# A helical minibinder against a Streptomycetaceae NUDIX protein

The target was a NUDIX domain-containing protein from Streptomycetaceae, possibly one domain of it, and the binder was a 63-residue miniprotein.

Target sequence: MEDPRRRIGTQVLILNQAGNSVLLVHPTYRADWTLPGGDVAPGEPIITAARRVLFDRIGLDREISHGLLGDQVPYNSNTGTPERISIVCDGGRMSVTDAAALSVPINHAPETRALEWVPIDLLPRYTEPYIERRIRAAVASIALGHRFPLLYLGEPVTVVV

Starting design: SMSEEETRQDMADYYYERAWKKAKAFLKKNGKGFSPEARQAVFLAFFDQGREDLEEAARNAFS

Predicted complex (target, then binder):
């Protein structure tokens, strides 16, 4: 008997300096924009994966120390798509100077069509509804001062790779 | 619950992540010495297969 496999995913929320725009990516395979992210590999600490996927998708390396929320997308028996537990991590705020200089390096991420600072008020134009809700909840988590530890075997993940 | 369009984009995420993983595994095993152009061609080939797989899965799910 085969059990349905579950996936652990991670995404990184980065705000501009003012905190009113979110960094989004537009992958070639999606109609809509989303947070930079990807799957957590077997045995990989979630924080490590968040730094890796951010780098893989947009060529950016940032310190990531905690999560903001977990969002469960259940197994869909009609499509066979595995259940995913997605952890949104806090990528901090980006200075005006760094935000202005940001670009996806040529040949680094062929599946990343575009990268944009999206005003939070314009999210419905960019994202499907459940992704908009996820992003707004992550922003609210920051505003409330929530910092969810992402442990590995009960310990903080402090190694930078 | 998710709409059909939301479901389609969740499916796309899954199939393209799967293709990405396959391309990385192929390049780890076989890609030493490949030029940047050759590495990109490998990713694109796996993405094309991922797109075909996604389209087939969508036909089965929503037809």

Binding was never measured, and every structure and effect described here is a computational prediction.

Helix 1 of the starting design made most of the contacts. Near its beginning, E6 lay against target E128–Y130, while Q9, A12, D13 and Y16 followed the target's Y29–D32 loop. Further along, E17 and K21 formed salt bridges with target R57 and D39. From helix 2, F47 touched target E111 and A61 touched target T79.

Each variant was built on and compared with the working design, the best one up to that point. Mutations always refer to binder residues.

## The polar face of helix 1 and contacts from helix 2

The variant combining E6→P, E17→V and Q40→E was predicted to be strongly deleterious. It had no reliable placement on the target. Proline could have disturbed helix 1, and valine cannot keep E17's salt bridge to target R57, but the mutations were not separated.

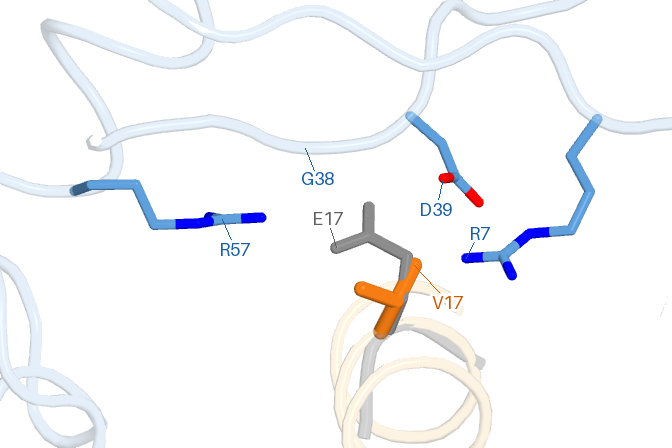
E17→V overlaid on the earlier pose near target R7, G38, D39 and R57, with the old side chain gray, the new one orange and target residues blue. The close-ups each come from a single predicted structure, whose polar contacts are dashed; some don't hold up in repeat predictions, and the text doesn't count them.

Together, T7→N, F47→Y and F62→V were predicted to weaken binding. N7 gained a hydrogen bond to target N76, and Y47 gained one to target E111, while V62 lost a marginal contact with target T79. Extra hydrogen bonds did not ensure a better design.

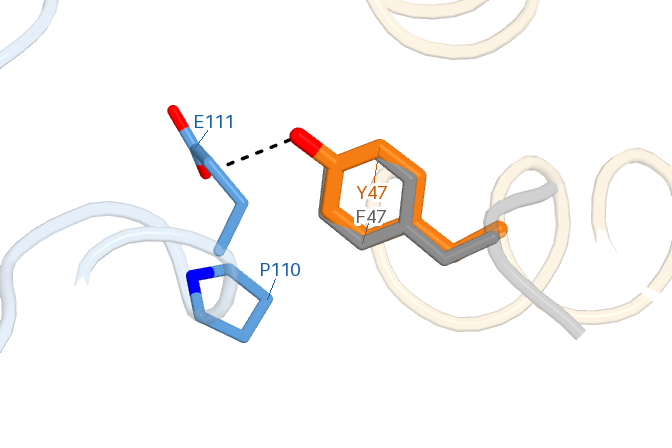
F47→Y beside target P110 and E111.

With Y14→D, E17→K and K21→D, the binder was predicted to bind far more weakly, and its position became uncertain. Y14 had rested on target R7, T81 and P82. Besides removing that ring, the variant reversed the charges facing target R57 and D39, plausibly turning attraction into repulsion.

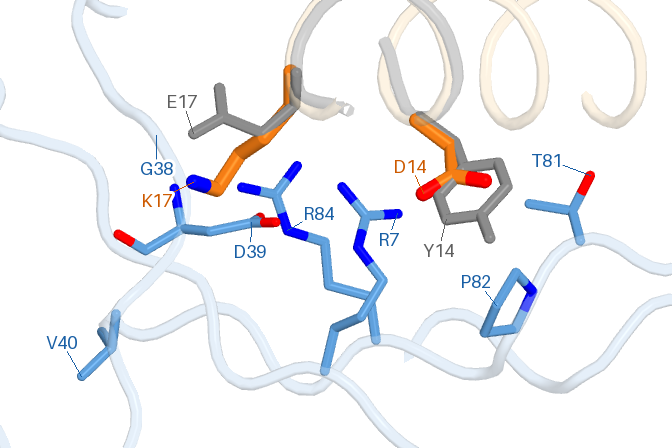
Y14→D and E17→K overlaid on the earlier pose near target R7, D39, T81 and P82.

Q9→R, F47→Y and A61→G were also predicted to be highly deleterious as a set, leaving no trustworthy complex. Q9 had hydrogen-bonded to target A31 and D32, where arginine may be too long, although either helix 2 mutation could have contributed.

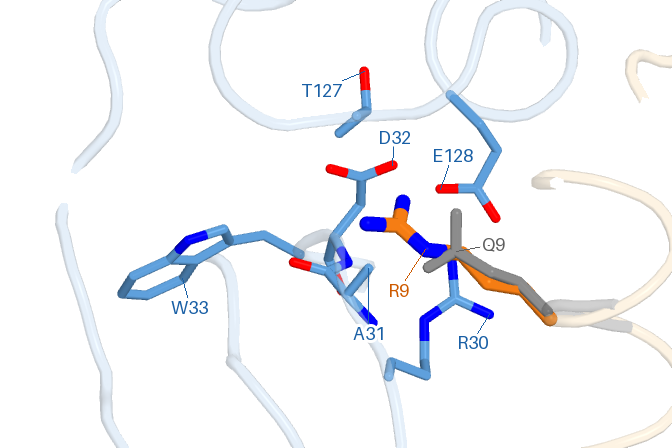
Q9→R overlaid on the earlier pose near target R30, A31, D32 and E128.

Weaker binding was predicted for E6→Q with M11→S and E17→G. The binder shifted, and S11 formed hydrogen bonds to target N76, T79 and T81. However, Q6 only grazed the target's E128–Y130 patch, G17 gave up the bridge to target R57, and binder M2 left target Y130.

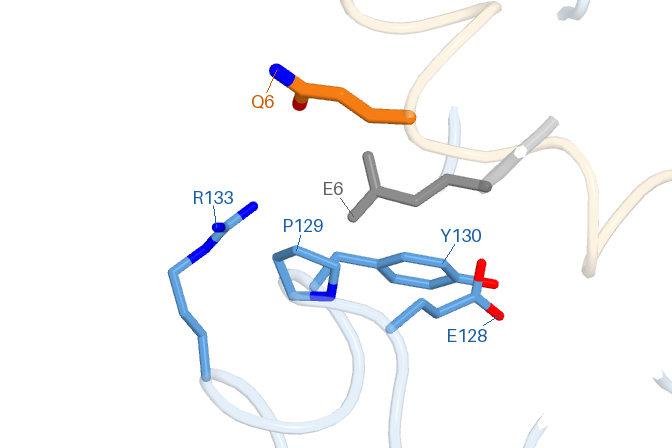
E6→Q with target E128, P129, Y130 and R133.

## Around the target's Y29, T79 and Y130 loops

A12→T alone was predicted to be severely deleterious. The alanine had sat against target Y29, and with threonine no dependable pose emerged. A branched side chain may not fit there, and threonine is also less suited to a helix.

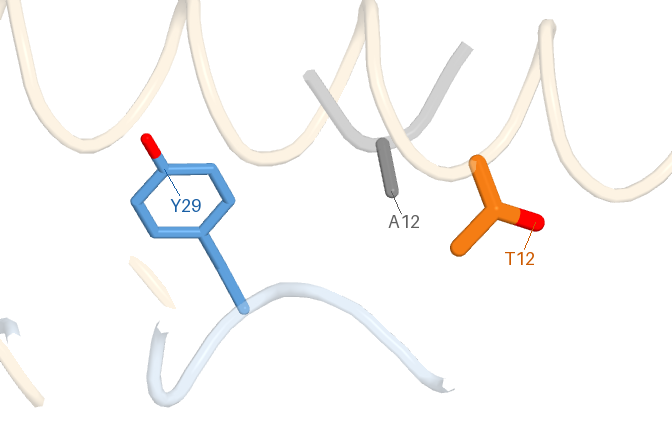
A12→T next to target Y29.

D10→K brought a large predicted loss of binding. The complex could no longer be modelled with confidence, although D10 had only brushed target V73, T81 and Y130. Those light contacts did not explain the size of the effect.

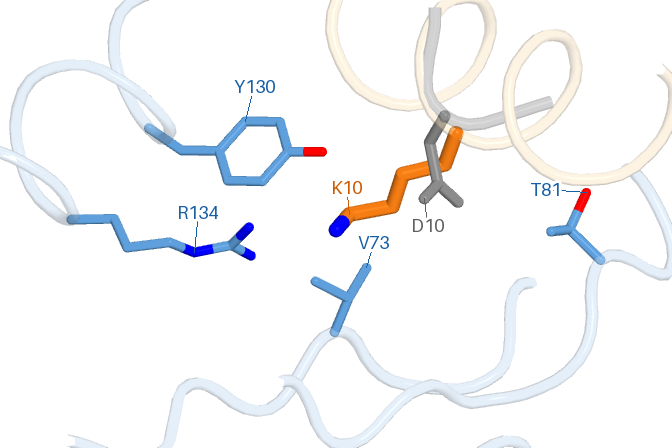
D10→K overlaid on the earlier pose near target V73, T81, Y130 and R134.

On its own, E6→Q was predicted to bind much more weakly. Q6 still touched target E128 but lost the packing on target P129 and Y130 and the hydrogen bond to the latter's backbone. New hydrogen bonds from binder Q9 and D10 apparently did not compensate. The penalty exceeded that of the earlier variant containing Q6, suggesting that its cost depended on the other mutations.

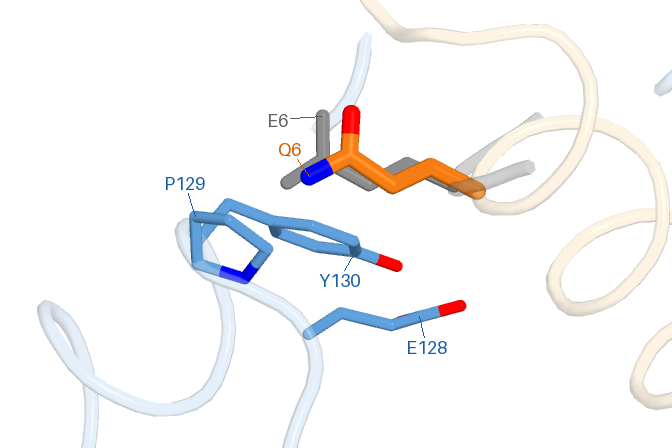
E6→Q beside target E128, P129 and Y130.

A61→E was predicted to be deleterious. The glutamate kept the contact with target T79 and reached target N78, but formed no salt bridge. Bringing an unpaired charge against this loop may have cost more than the added contact returned.

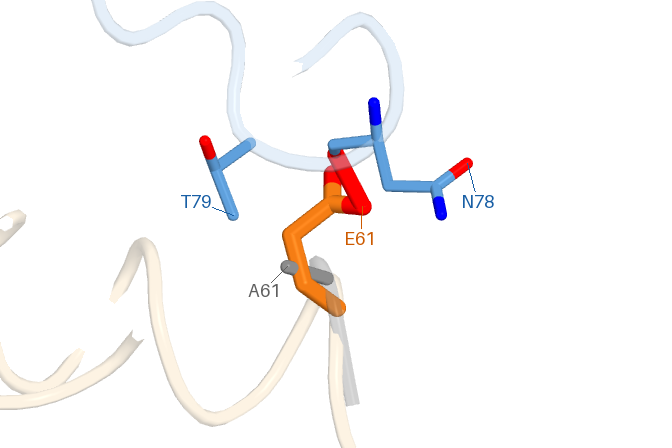
A61→E against target N78 and T79.

For K21→E, Q40→L and A61→L together, predicted binding fell sharply and no clear binding mode remained. E21 replaced a salt-bridge partner of target D39 with a like charge, a plausible cause that could not be separated from the two leucines.

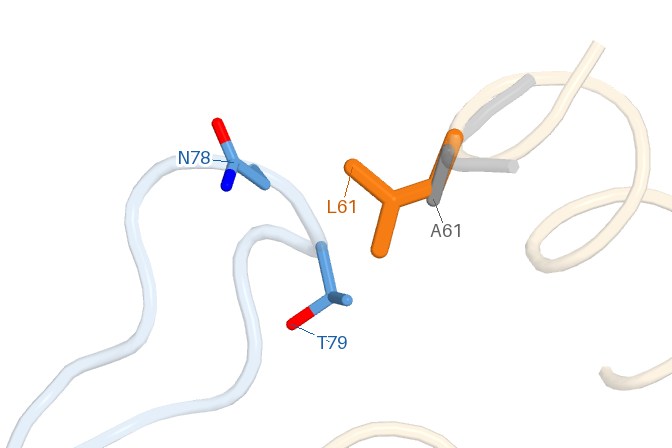
A61→L overlaid on the earlier pose near target N78 and T79.

The single mutation T7→Y was predicted to be strongly deleterious. Threonine had lain just within reach of target N76 and T79, and the tyrosine variant could not be placed reliably. The ring was perhaps too bulky for this loop.

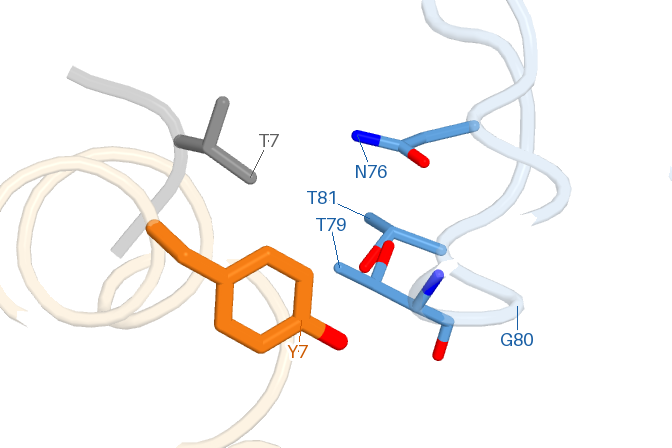
T7→Y overlaid on the earlier pose near target N76, T79, G80 and T81.

Q9→N was predicted to be beneficial, and it entered the working design. The shorter amide kept hydrogen bonds to the target's A31 backbone and D32 side chain. It lost the bond to the D32 backbone but added one to target E128, so it may have linked the two loops more effectively. Elsewhere, binder L44 settled on target P110 and A61 left target T79.

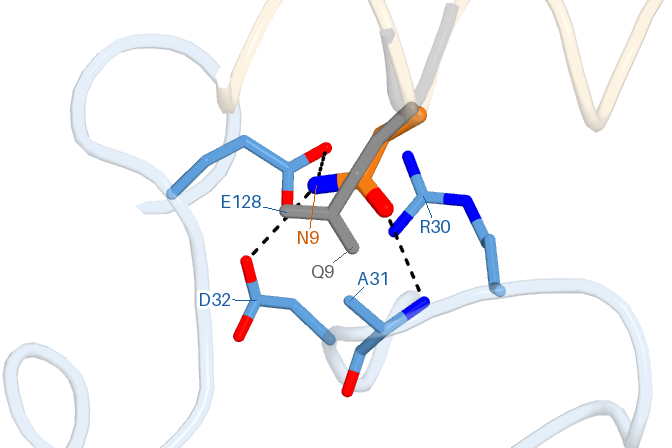
Q9→N among target R30, A31, D32 and E128.

The D13→E variant was predicted to bind far more weakly than this new working design. E13 retained the salt bridge to target R30 and added one to target R84, but no longer packed on R30. Binder E5 and E6 also came close to the like charge of target E128. The longer side chain may have displaced the helix.

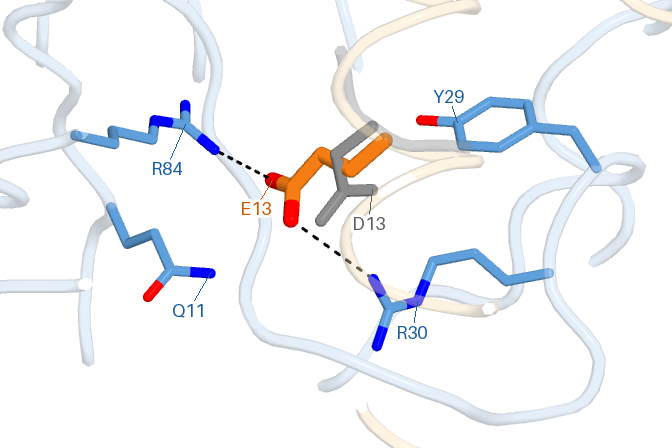
D13→E with target Y29, R30 and R84.

## The middle of helix 1 and the flanking contacts

Y16→W was predicted to be neutral and was not kept. In the working design, Y16 packed on target Y29, R57 and E111 and hydrogen-bonded to the last two. Tryptophan preserved the packing without those bonds, suggesting that they contributed little.

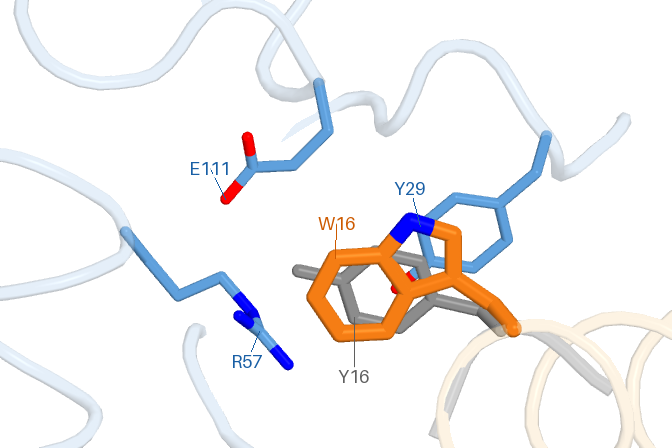
Y16→W among target Y29, R57 and E111.

With Y16→V, the binder was predicted to bind more tightly, and this became the working design. Valine packed on target T28 and Y29, while binder Y15 gained contact with Y29 and W20 with target R57 and E111. A small side chain probably let its neighbours close in, which neither large ring had allowed.

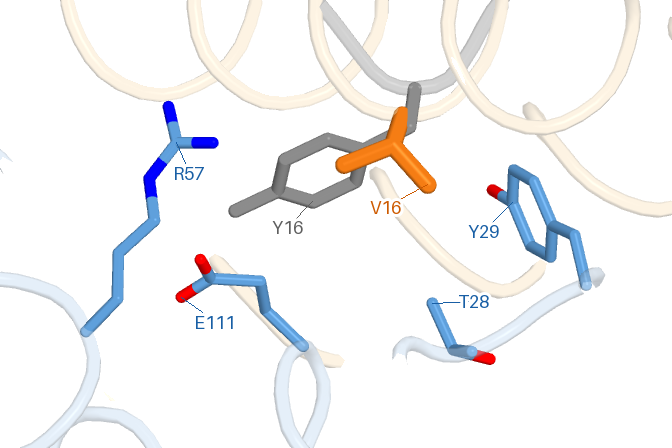
Y16→V with target T28, Y29, R57 and E111.

The combination of E17→W, K24→W and F47→K was predicted to be highly deleterious and gave no credible pose. It removed the salt bridges from E17 to target R57 and from K24 to target D56. It also removed the ring that by then lay on target T28, Y29 and E111. Any of these losses could have mattered.

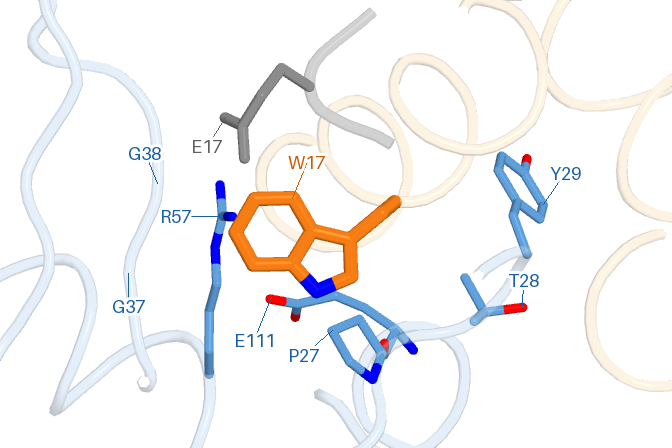
E17→W overlaid on the earlier pose near target Y29, G37, G38, R57 and E111.

Tighter binding was predicted for T7→Q, M11→L and L44→Q, and all three joined the working design. Q7 hydrogen-bonded to target N76 and N78, L11 maintained the packing on target T79, and Q44 largely withdrew from target P110. Binder R51 also gained a hydrogen bond to the target's T28 backbone, and F62 packed on T79. No single mutation could be credited.

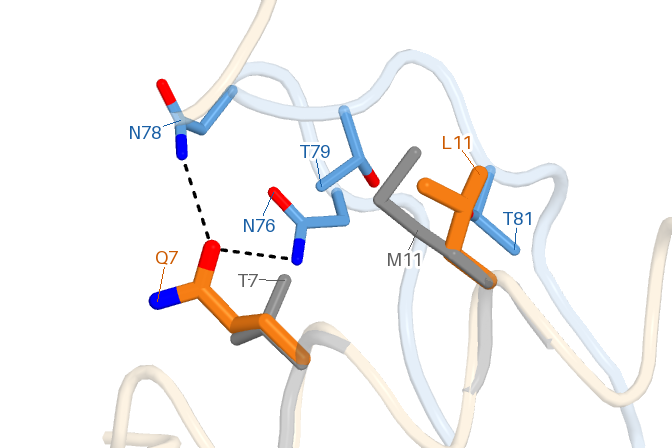
T7→Q and L11, from M11→L, beside target N76, N78, T79 and T81.

A19→G was predicted to weaken binding greatly, and the binder's placement became unreliable. A19 had made only slight contact with target Y29, so the likelier cause was glycine's tendency to destabilize a helix.

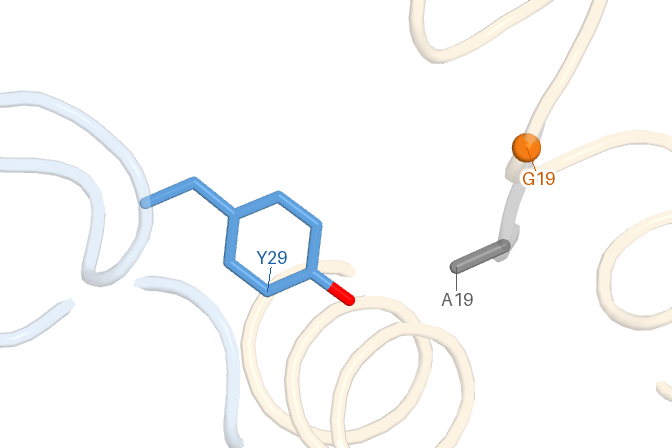
A19→G overlaid on the earlier pose near target Y29.

## What the predictions favor at this interface

The best design carried T7→Q, Q9→N, M11→L, Y16→V and L44→Q. It had a confidently modelled interface and was predicted to bind far more tightly than the starting design.

Final design: SMSEEEQRNDLADYYVERAWKKAKAFLKKNGKGFSPEARQAVFQAFFDQGREDLEEAARNAFS

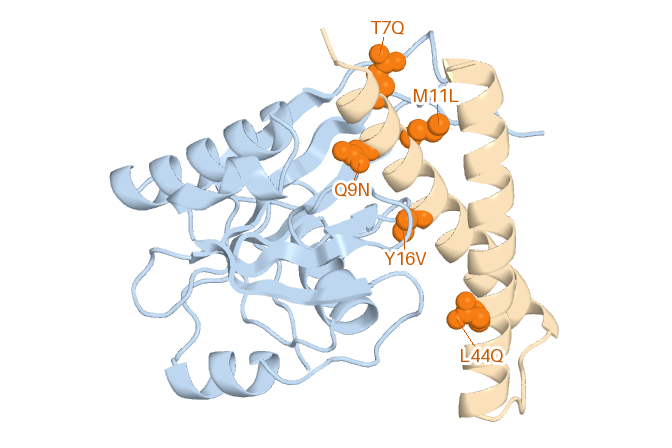
The final complex, with the target pale blue, the binder pale orange and the side chains that differ from the start as orange spheres.

The predictions favored small side chains facing target Y29, with alanine at 12 and 19 and valine at 16. Around these, Y15, F47, R51 and L54 also packed on Y29, while W20 covered target D56, R57 and E111.

At polar positions, the preferred residues were glutamate at 6 against target E128–Y130, asparagine at 9 between target D32 and E128, aspartate at 10, and aspartate at 13 against target R30. Q7 and L11 beside the target's N76–T79 loop were supported only as part of a combination. Y14 and the salt bridges from E17 and K24 appeared worth keeping, though they were never changed singly.

The predictions argued against a bulky ring at 7, lysine at 10, threonine at 12, glycine at 19 and glutamate at 61, and less conclusively against charge reversals at 17 and 21. Even conservative replacements at 6 and 13 carried large predicted costs, so exact side-chain fit appeared to matter more than added hydrogen bonds or salt bridges.